Designing a nanobody against a phage-related protein

The target is a phage-related protein, or possibly one domain of it: MKMPKPVEFRGSALDDLRSFPSDARREAGHQIDQVQNGHEPADWKPMPTVGKGVREIRIRDAGDAFRVIYVAKLGDTVYILHCFQKKTQKTAKGDLHLAEQRYRDLLKELGR

The starting nanobody: QVQLQESGGGLVAAGGSLRLSCAASGNISSLDTAGWYRQAPGKERELVASITRSGTAYYADSVKGRFTISRDNAKNTVYLAMASLKPEDTAVYYCAATTDEGFTIISTSESFYDYWGQGTQVTVSS

This is the structural model for those sequences.
Amino acid sequence: MKMPKPVEFRGSALDDLRSFPSDARREAGHQIDQVQNGHEPADWKPMPTVGKGVREIRIRDAGDAFRVIYVAKLGDTVYILHCFQKKTQKTAKGDLHLAEQRYRDLLKELGR
Amino acid sequence: QVQLQESGGGLVAAGGSLRLSCAASGNISSLDTAGWYRQAPGKERELVASITRSGTAYYADSVKGRFTISRDNAKNTVYLAMASLKPEDTAVYYCAATTDEGFTIISTSESFYDYWGQGTQVTVSS
Repeated sequence: MKMPKPVEFRGSALDDLRSFPSDARREAGHQIDQVQNGHEPADWKPMPTVGKGVREIRIRDAGDAFRVIYVAKLGDTVYILHCFQKKTQKTAKGDLHLAEQRYRDLLKELGR
Repeated sequence: QVQLQESGGGLVAAGGSLRLSCAASGNISSLDTAGWYRQAPGKERELVASITRSGTAYYADSVKGRFTISRDNAKNTVYLAMASLKPEDTAVYYCAATTDEGFTIISTSESFYDYWGQGTQVTVSS
């Protein structure tokens, strides 16, 4: 019996994901489902400025850009650190800082 | 809105079996992810099993190999078949689900599930 890694949403990440427009939310959920089943998202990049093993799922919807920052290599759980709409070509400092803070808090919680 | 009603709980001897059912009613287009939580006296509520709309299942380590989650999408019903029951399986079992999210994933976060049943007692005697 194949089992996915379960997903844990950190901080407000679930509420933020649910605030995405319908098509973006549906696509984000599909990509998260791929990750929890051991596959890579269709479009992602590493996020070393946030932390080791952290990745960003990249989603476009009607010309808008959405991002899901996650880490999946800390154990048997996929951690969703931050979900947001990218307003400019560069990720806002606030979004990077929030993801980094949640990653550090997660490592502390896990004893790492 | 959406209401979840569990049935099938009761008293059973160790080694026995039970089948829980969770019927969803109300204004429902579909269940996305559904699952069973349980809470034993003095313990935190824990996810026992969860199943996506497409049938992908997750089980807690403590029940793997003994419990089977399944669903009947035509009836909007979720089932938990429990076999080889042990006294430590004694708990109130809650059905939980989310609907109309536009996506389905397996989550251990209780806040992920928008709808909850009232619970059904399972008691396993030694």

All structures and outcomes described here are computed predictions about the interface, not measurements.

1. What happens if the starting nanobody, our first parent, takes Y59G in CDR2 with I106L and T108W in CDR3? Predicted affinity is far lower, and the parent stays. In the parent, Tyr59 rests on target Met3, while Ile106 and Thr108 lie against target Pro6 and pair their backbones with target Val7. The variant cannot be placed reliably on the target, so we cannot tell which contact fails.

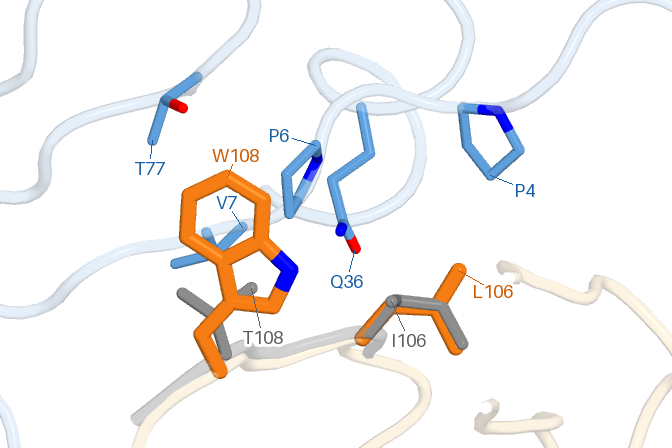
I106L and T108W near target Pro4, Pro6, Val7, Gln36 and Thr77, with old side chains in gray, new ones in orange and target residues in blue. The close-ups each come from a single predicted structure, whose polar contacts are dashed; a bond that most other predictions lack is treated as absent in the text.

2. How do larger side chains fare in CDR3, with I105F and F112W? The pair is expected to hurt greatly and is dropped. The parent's Ile105 fits among target Val7, Gly29 and Ile32, and its Phe112 lies on target Leu14. Extra bulk may crowd these spots, but no dependable structure emerges to show it.

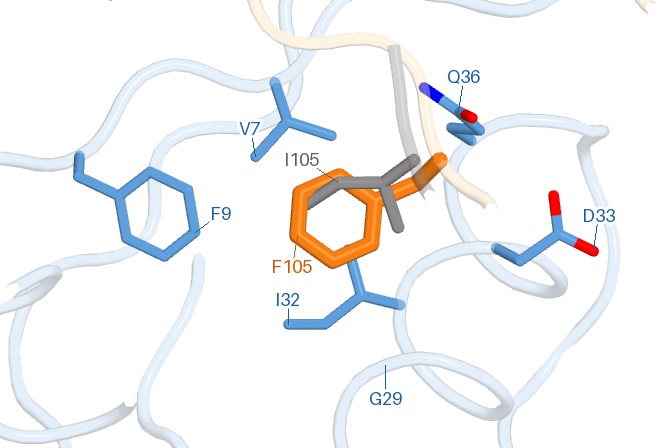
I105F among target Val7, Phe9, Gly29, Ile32, Asp33 and Gln36.

3. What if Y59G and I106L are made without T108W? They are predicted to be strongly deleterious and are discarded. Gly59 has no ring to offer target Met3, and Leu106 leans on target Pro4 instead of Pro6, keeping the backbone hydrogen bonds to target Val7 and Gln36. New contacts, from binder Phe103 to target Arg18 and binder Phe112 to target Phe9, evidently do not compensate. Either replacement could be responsible.

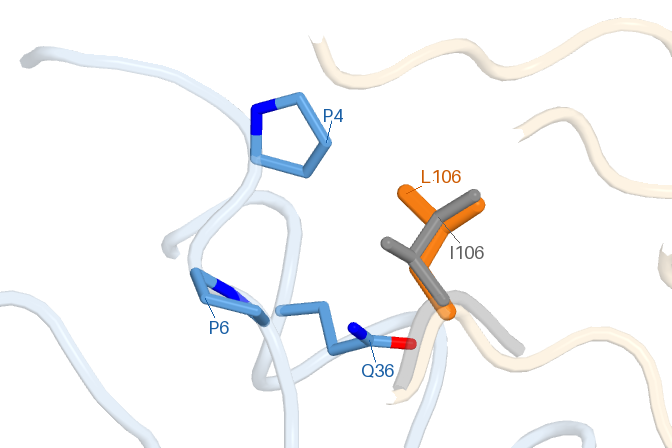
I106L beside target Pro4, Pro6 and Gln36.

4. What should we expect from Y58D in CDR2 with T98K and F112A in CDR3? Predicted binding diminishes sharply, so the parent stands. Its Tyr58 covers target Met3 and Pro6, its Phe112 meets target Leu14, and its Thr98 grazes target Arg18. The variant has no trustworthy placement, but removing aromatic rings from nonpolar surfaces and putting lysine near arginine are all plausible costs.

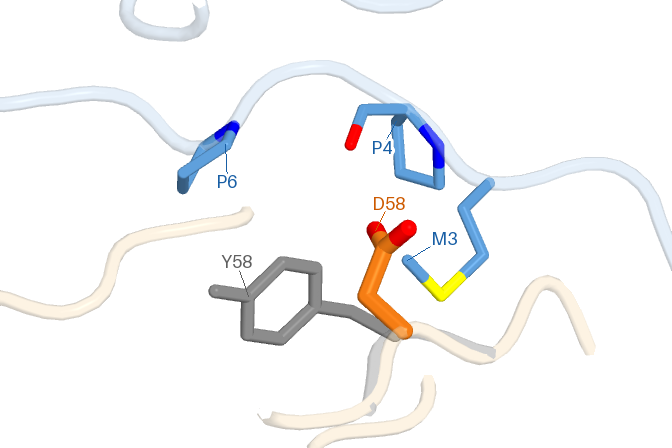
Y58D, overlaid on the parent's pose, with target Met3, Pro4 and Pro6.

5. Does lengthening a polar CDR3 side chain, S109Q, make a difference? It is expected to help, and the variant becomes the parent. Ser109 only brushes the target strand formed by Val7, Glu8 and Phe9. Gln109 lies along that Glu8 and hydrogen-bonds to the backbone of Phe9, so its longer reach probably explains the gain. Binder Phe112 also picks up target Phe9, although binder Thr108 loses its backbone bond to target Val7.

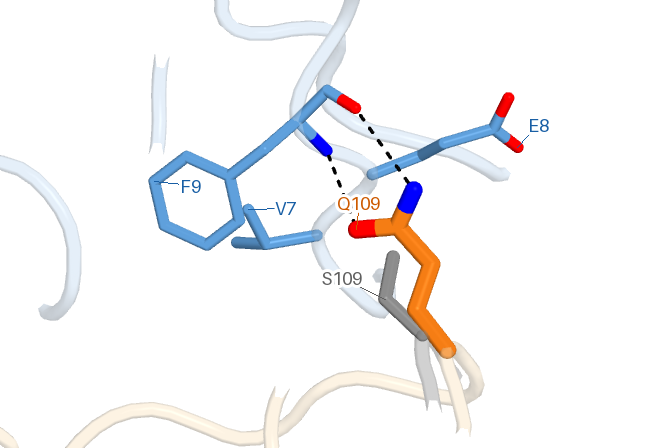
S109Q alongside target Val7, Glu8 and Phe9.

6. And if a negative charge moves along CDR3, through D100S and S107D? Predicted affinity is much lower, and neither replacement is kept. Binder position 100 hardly reaches target Arg25 in either form. Ser107, however, hydrogen-bonds to the backbone of target Val7, whereas Asp107 sits against target Val7 and Phe9 without that bond, and binder Phe112 loses Phe9. A charge pressed onto nonpolar residues is a likely cost, though it is not tested alone.

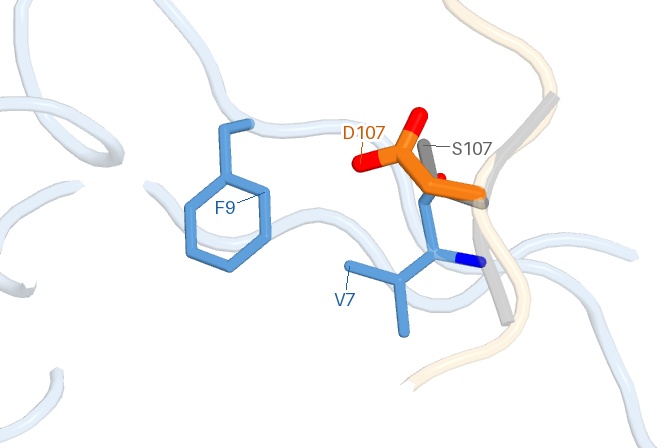
S107D next to target Val7 and Phe9.

7. How does CDR3 respond to G102R with F112W? The combination is predicted to diminish binding severely and is set aside. Trp112 keeps the phenylalanine's contacts with target Phe9, Leu14 and Arg18. Gly102 skims target Arg25 and Arg26, and Arg102 skims only the latter. These contacts do not explain the loss, although charge repulsion or reduced loop flexibility might.

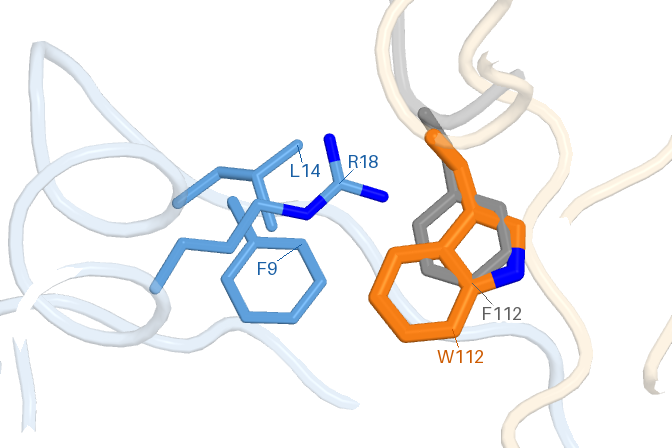
F112W with target Phe9, Leu14 and Arg18.

8. What about S29N, over in CDR1? This replacement is predicted to be neutral and is not adopted. Neither serine nor asparagine makes lasting contact with the target here, which probably explains the indifference.

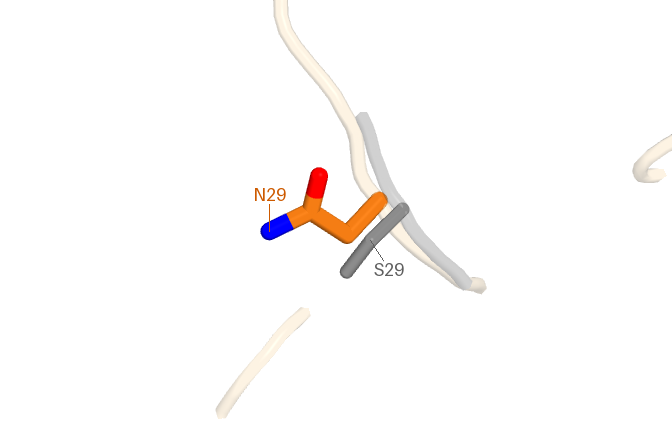
S29N, with no target residue near enough to draw.

9. Can CDR3 take a proline, as in I106P? It is expected to hurt badly, so isoleucine stays. Ile106 uses its backbone to hydrogen-bond with target Val7 and Gln36. Proline lacks an amide hydrogen and restricts the backbone's shape, so it may disrupt this pairing, though the variant gives no reliable bound structure to check.

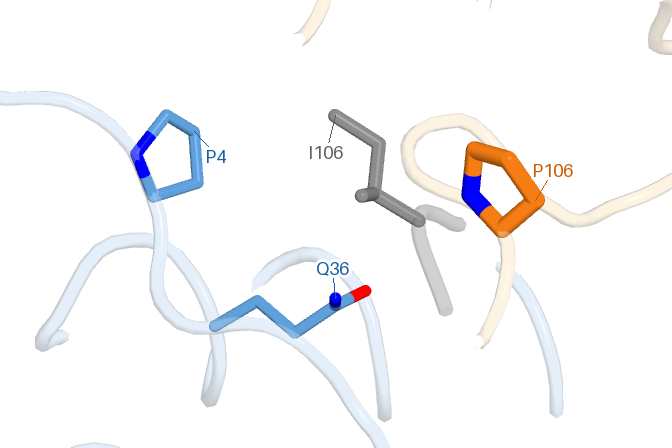
I106P near target Pro4 and Gln36.

10. What does I106T do at the same position? Predicted affinity is again far lower, and the parent is unchanged. Yet Thr106 preserves the backbone bonds to target Val7 and Gln36, and binder Asp100 even gains a salt bridge to target Arg18. The contacts leave the loss unexplained. Perhaps isoleucine's particular nonpolar shape helps to seat the loop.

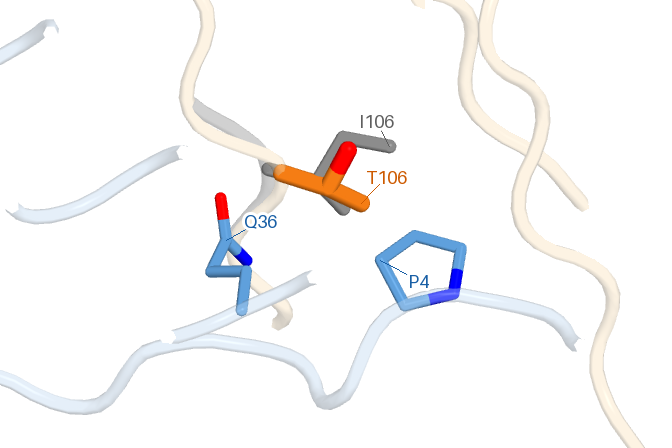
I106T near target Pro4 and Gln36.

11. What comes of combining Y58W in CDR2 with T104S and I105L in CDR3? Together they are predicted to boost binding, and all pass into the new parent. Trp58 covers target Met3 and Pro6 as tyrosine does, with a broader ring, while Ser104 remains marginal beside target Asp33. Leu105 keeps target Val7 and Ile32 but exchanges Phe9 and Gly29 for Asp33 and Gln36. Binder Ile106 and Ser107 also settle against target Pro4 and Val7, respectively. The fit may be snugger overall, but no single replacement can claim the credit.

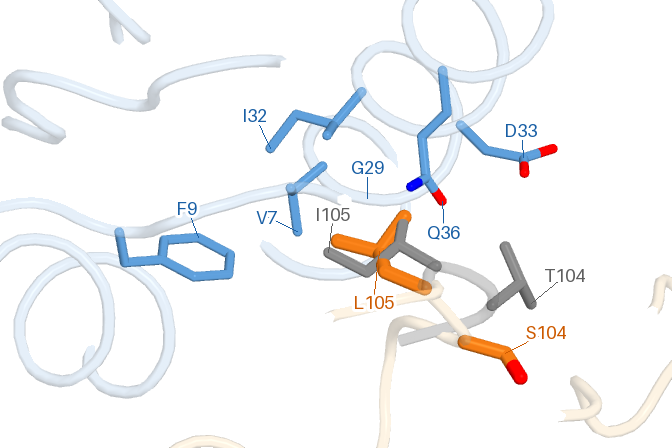
I105L and T104S among target Val7, Phe9, Gly29, Ile32, Asp33 and Gln36.

12. Does adding a methyl group in CDR3, S111T, matter? Predicted affinity is about the same, and serine is retained. Either residue makes only glancing contact with target Leu14 and Arg18. Binder Leu105 slips off target Gln36 at no apparent cost.

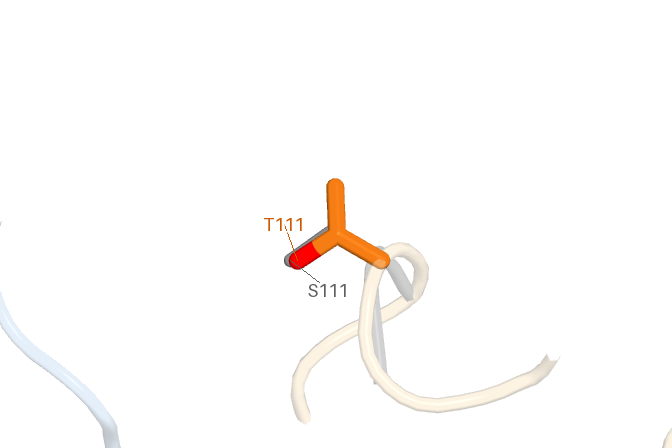
S111T, with no target residue within drawing range.

13. And S111V instead? This one is predicted to be highly deleterious and goes no further. The variant finds no convincing position on the target, which the faint contacts of Ser111 cannot explain. Since the similarly sized threonine is tolerated, the hydroxyl may be what matters, perhaps by supporting the loop's shape or facing water.

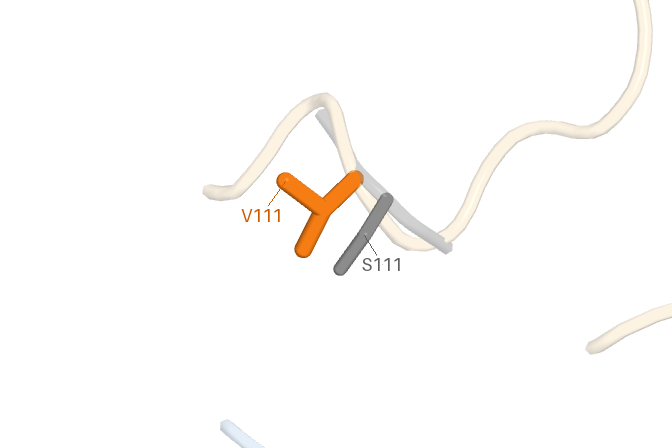
S111V overlaid on the parent's pose, with no target residue close enough to show.

14. What if two CDR3 threonines give way, in T99I and T108R? Predicted affinity is higher, making this variant the parent. Binder position 99 has no stable target contact before or after. Arg108 stays on target Pro6, like the threonine, and adds a salt bridge to target Asp76 and a hydrogen bond to target Thr77. A long, positive side chain suits that acidic spot, but this step cannot separate its effect from that of Ile99.

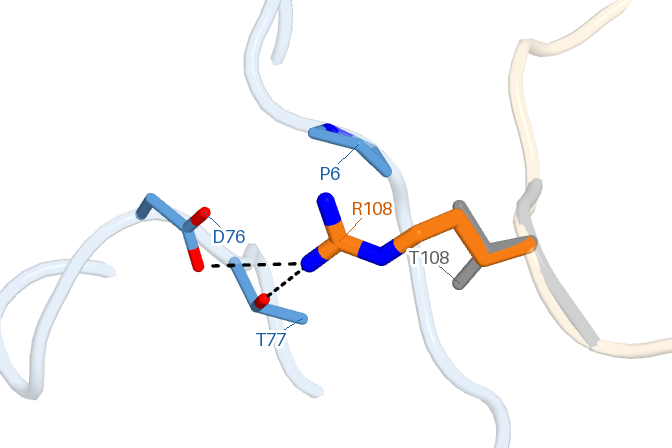
T108R with target Pro6, Asp76 and Thr77.

15. How does turning an amide into an acid, Q109E, play out in CDR3? It is expected neither to help nor to hurt, and glutamine remains. Glu109 still lies along target Glu8 and bonds to the backbone of target Phe9, although like charges are now close and binder Ser107 loses its packing against target Val7. Reach and hydrogen bonding seem to count for more than charge here.

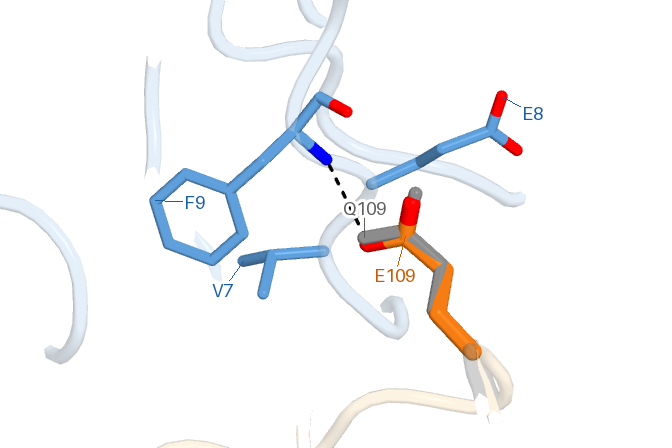
Q109E alongside target Val7, Glu8 and Phe9.

16. What follows from T56Y and W58D in CDR2 with L105N in CDR3? The set is predicted to diminish binding greatly and is rejected. Tyr56 loses the threonine's contact with target Pro4, Asp58 leaves target Pro6 and scarcely reaches Met3, and binder Tyr59 and Lys64 let go of that methionine. Asn105 trades leucine's packing for hydrogen bonds to target Gly29 and Gln36, while binder Phe103 leaves target Arg18. The widespread loss of packing probably outweighs the new bonds.

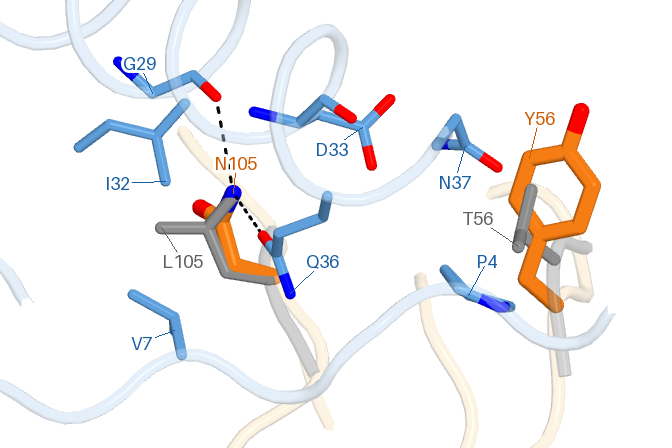
L105N and T56Y with target Pro4, Val7, Gly29, Ile32, Asp33, Gln36 and Asn37.

17. What happens when CDR3 gives up a positive charge through R108N? The replacement is predicted to be neutral, and the parent keeps arginine. Asn108 still rests on target Pro6 but has no link to target Asp76 or Thr77. Those links therefore look dispensable, and the gain in step 14 may come from Ile99 or from something arginine and asparagine both offer over threonine.

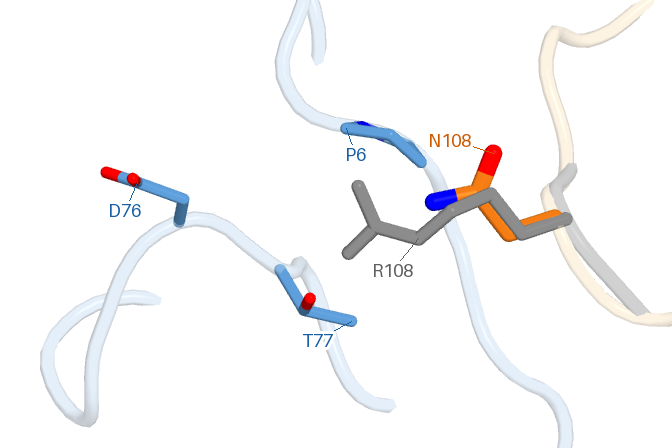
R108N with target Pro6, Asp76 and Thr77.

The best design overall carries Y58W, T99I, T104S, I105L, T108R and S109Q, and its predicted affinity is far higher than that of the starting nanobody: QVQLQESGGGLVAAGGSLRLSCAASGNISSLDTAGWYRQAPGKERELVASITRSGTAWYADSVKGRFTISRDNAKNTVYLAMASLKPEDTAVYYCAATIDEGFSLISRQESFYDYWGQGTQVTVSS

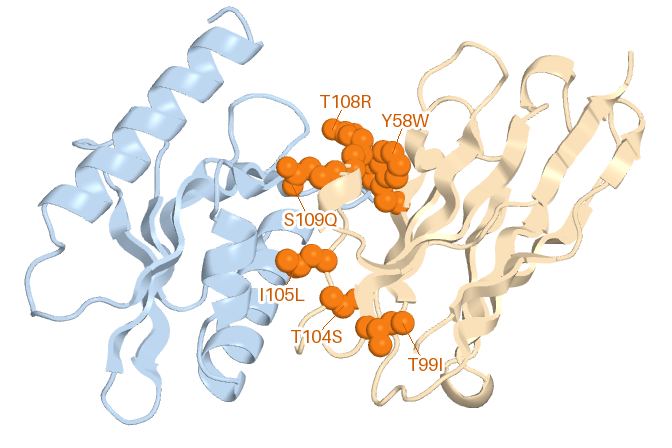
The whole final complex, with the target in pale blue, the binder in pale orange and side chains that differ from the start as orange spheres.

So what does this target want from a binder? The predictions favor a CDR3 that follows the target strand from Val7 to Phe9 and hydrogen-bonds to its backbone. On the binder, that means isoleucine at 106, serine at 107 and a long polar side chain, glutamine or glutamate, at 109. Position 108 accepts arginine or asparagine, while 111 prefers a small residue with a hydroxyl.

Around that strand, the favored design relies on nonpolar packing. Binder Leu105 meets target Val7 and Ile32, binder Phe112 covers target Phe9 and Leu14, and CDR2 lays Thr56 and the aromatic Trp58 and Tyr59 over the target's Met3, Pro4 and Pro6. Binder Phe103 lies against the target's helices, and binder Glu101 and Asp114 form salt bridges with target Arg18, though no step varies those three binder residues.

The predictions argue most directly against proline or threonine at binder position 106 and valine at 111. With less certainty, because these replacements come only in combinations, they also disfavor aspartate at 58 or 107, glycine at 59, arginine at 102, phenylalanine or asparagine at 105, leucine at 106, and alanine or tryptophan at 112.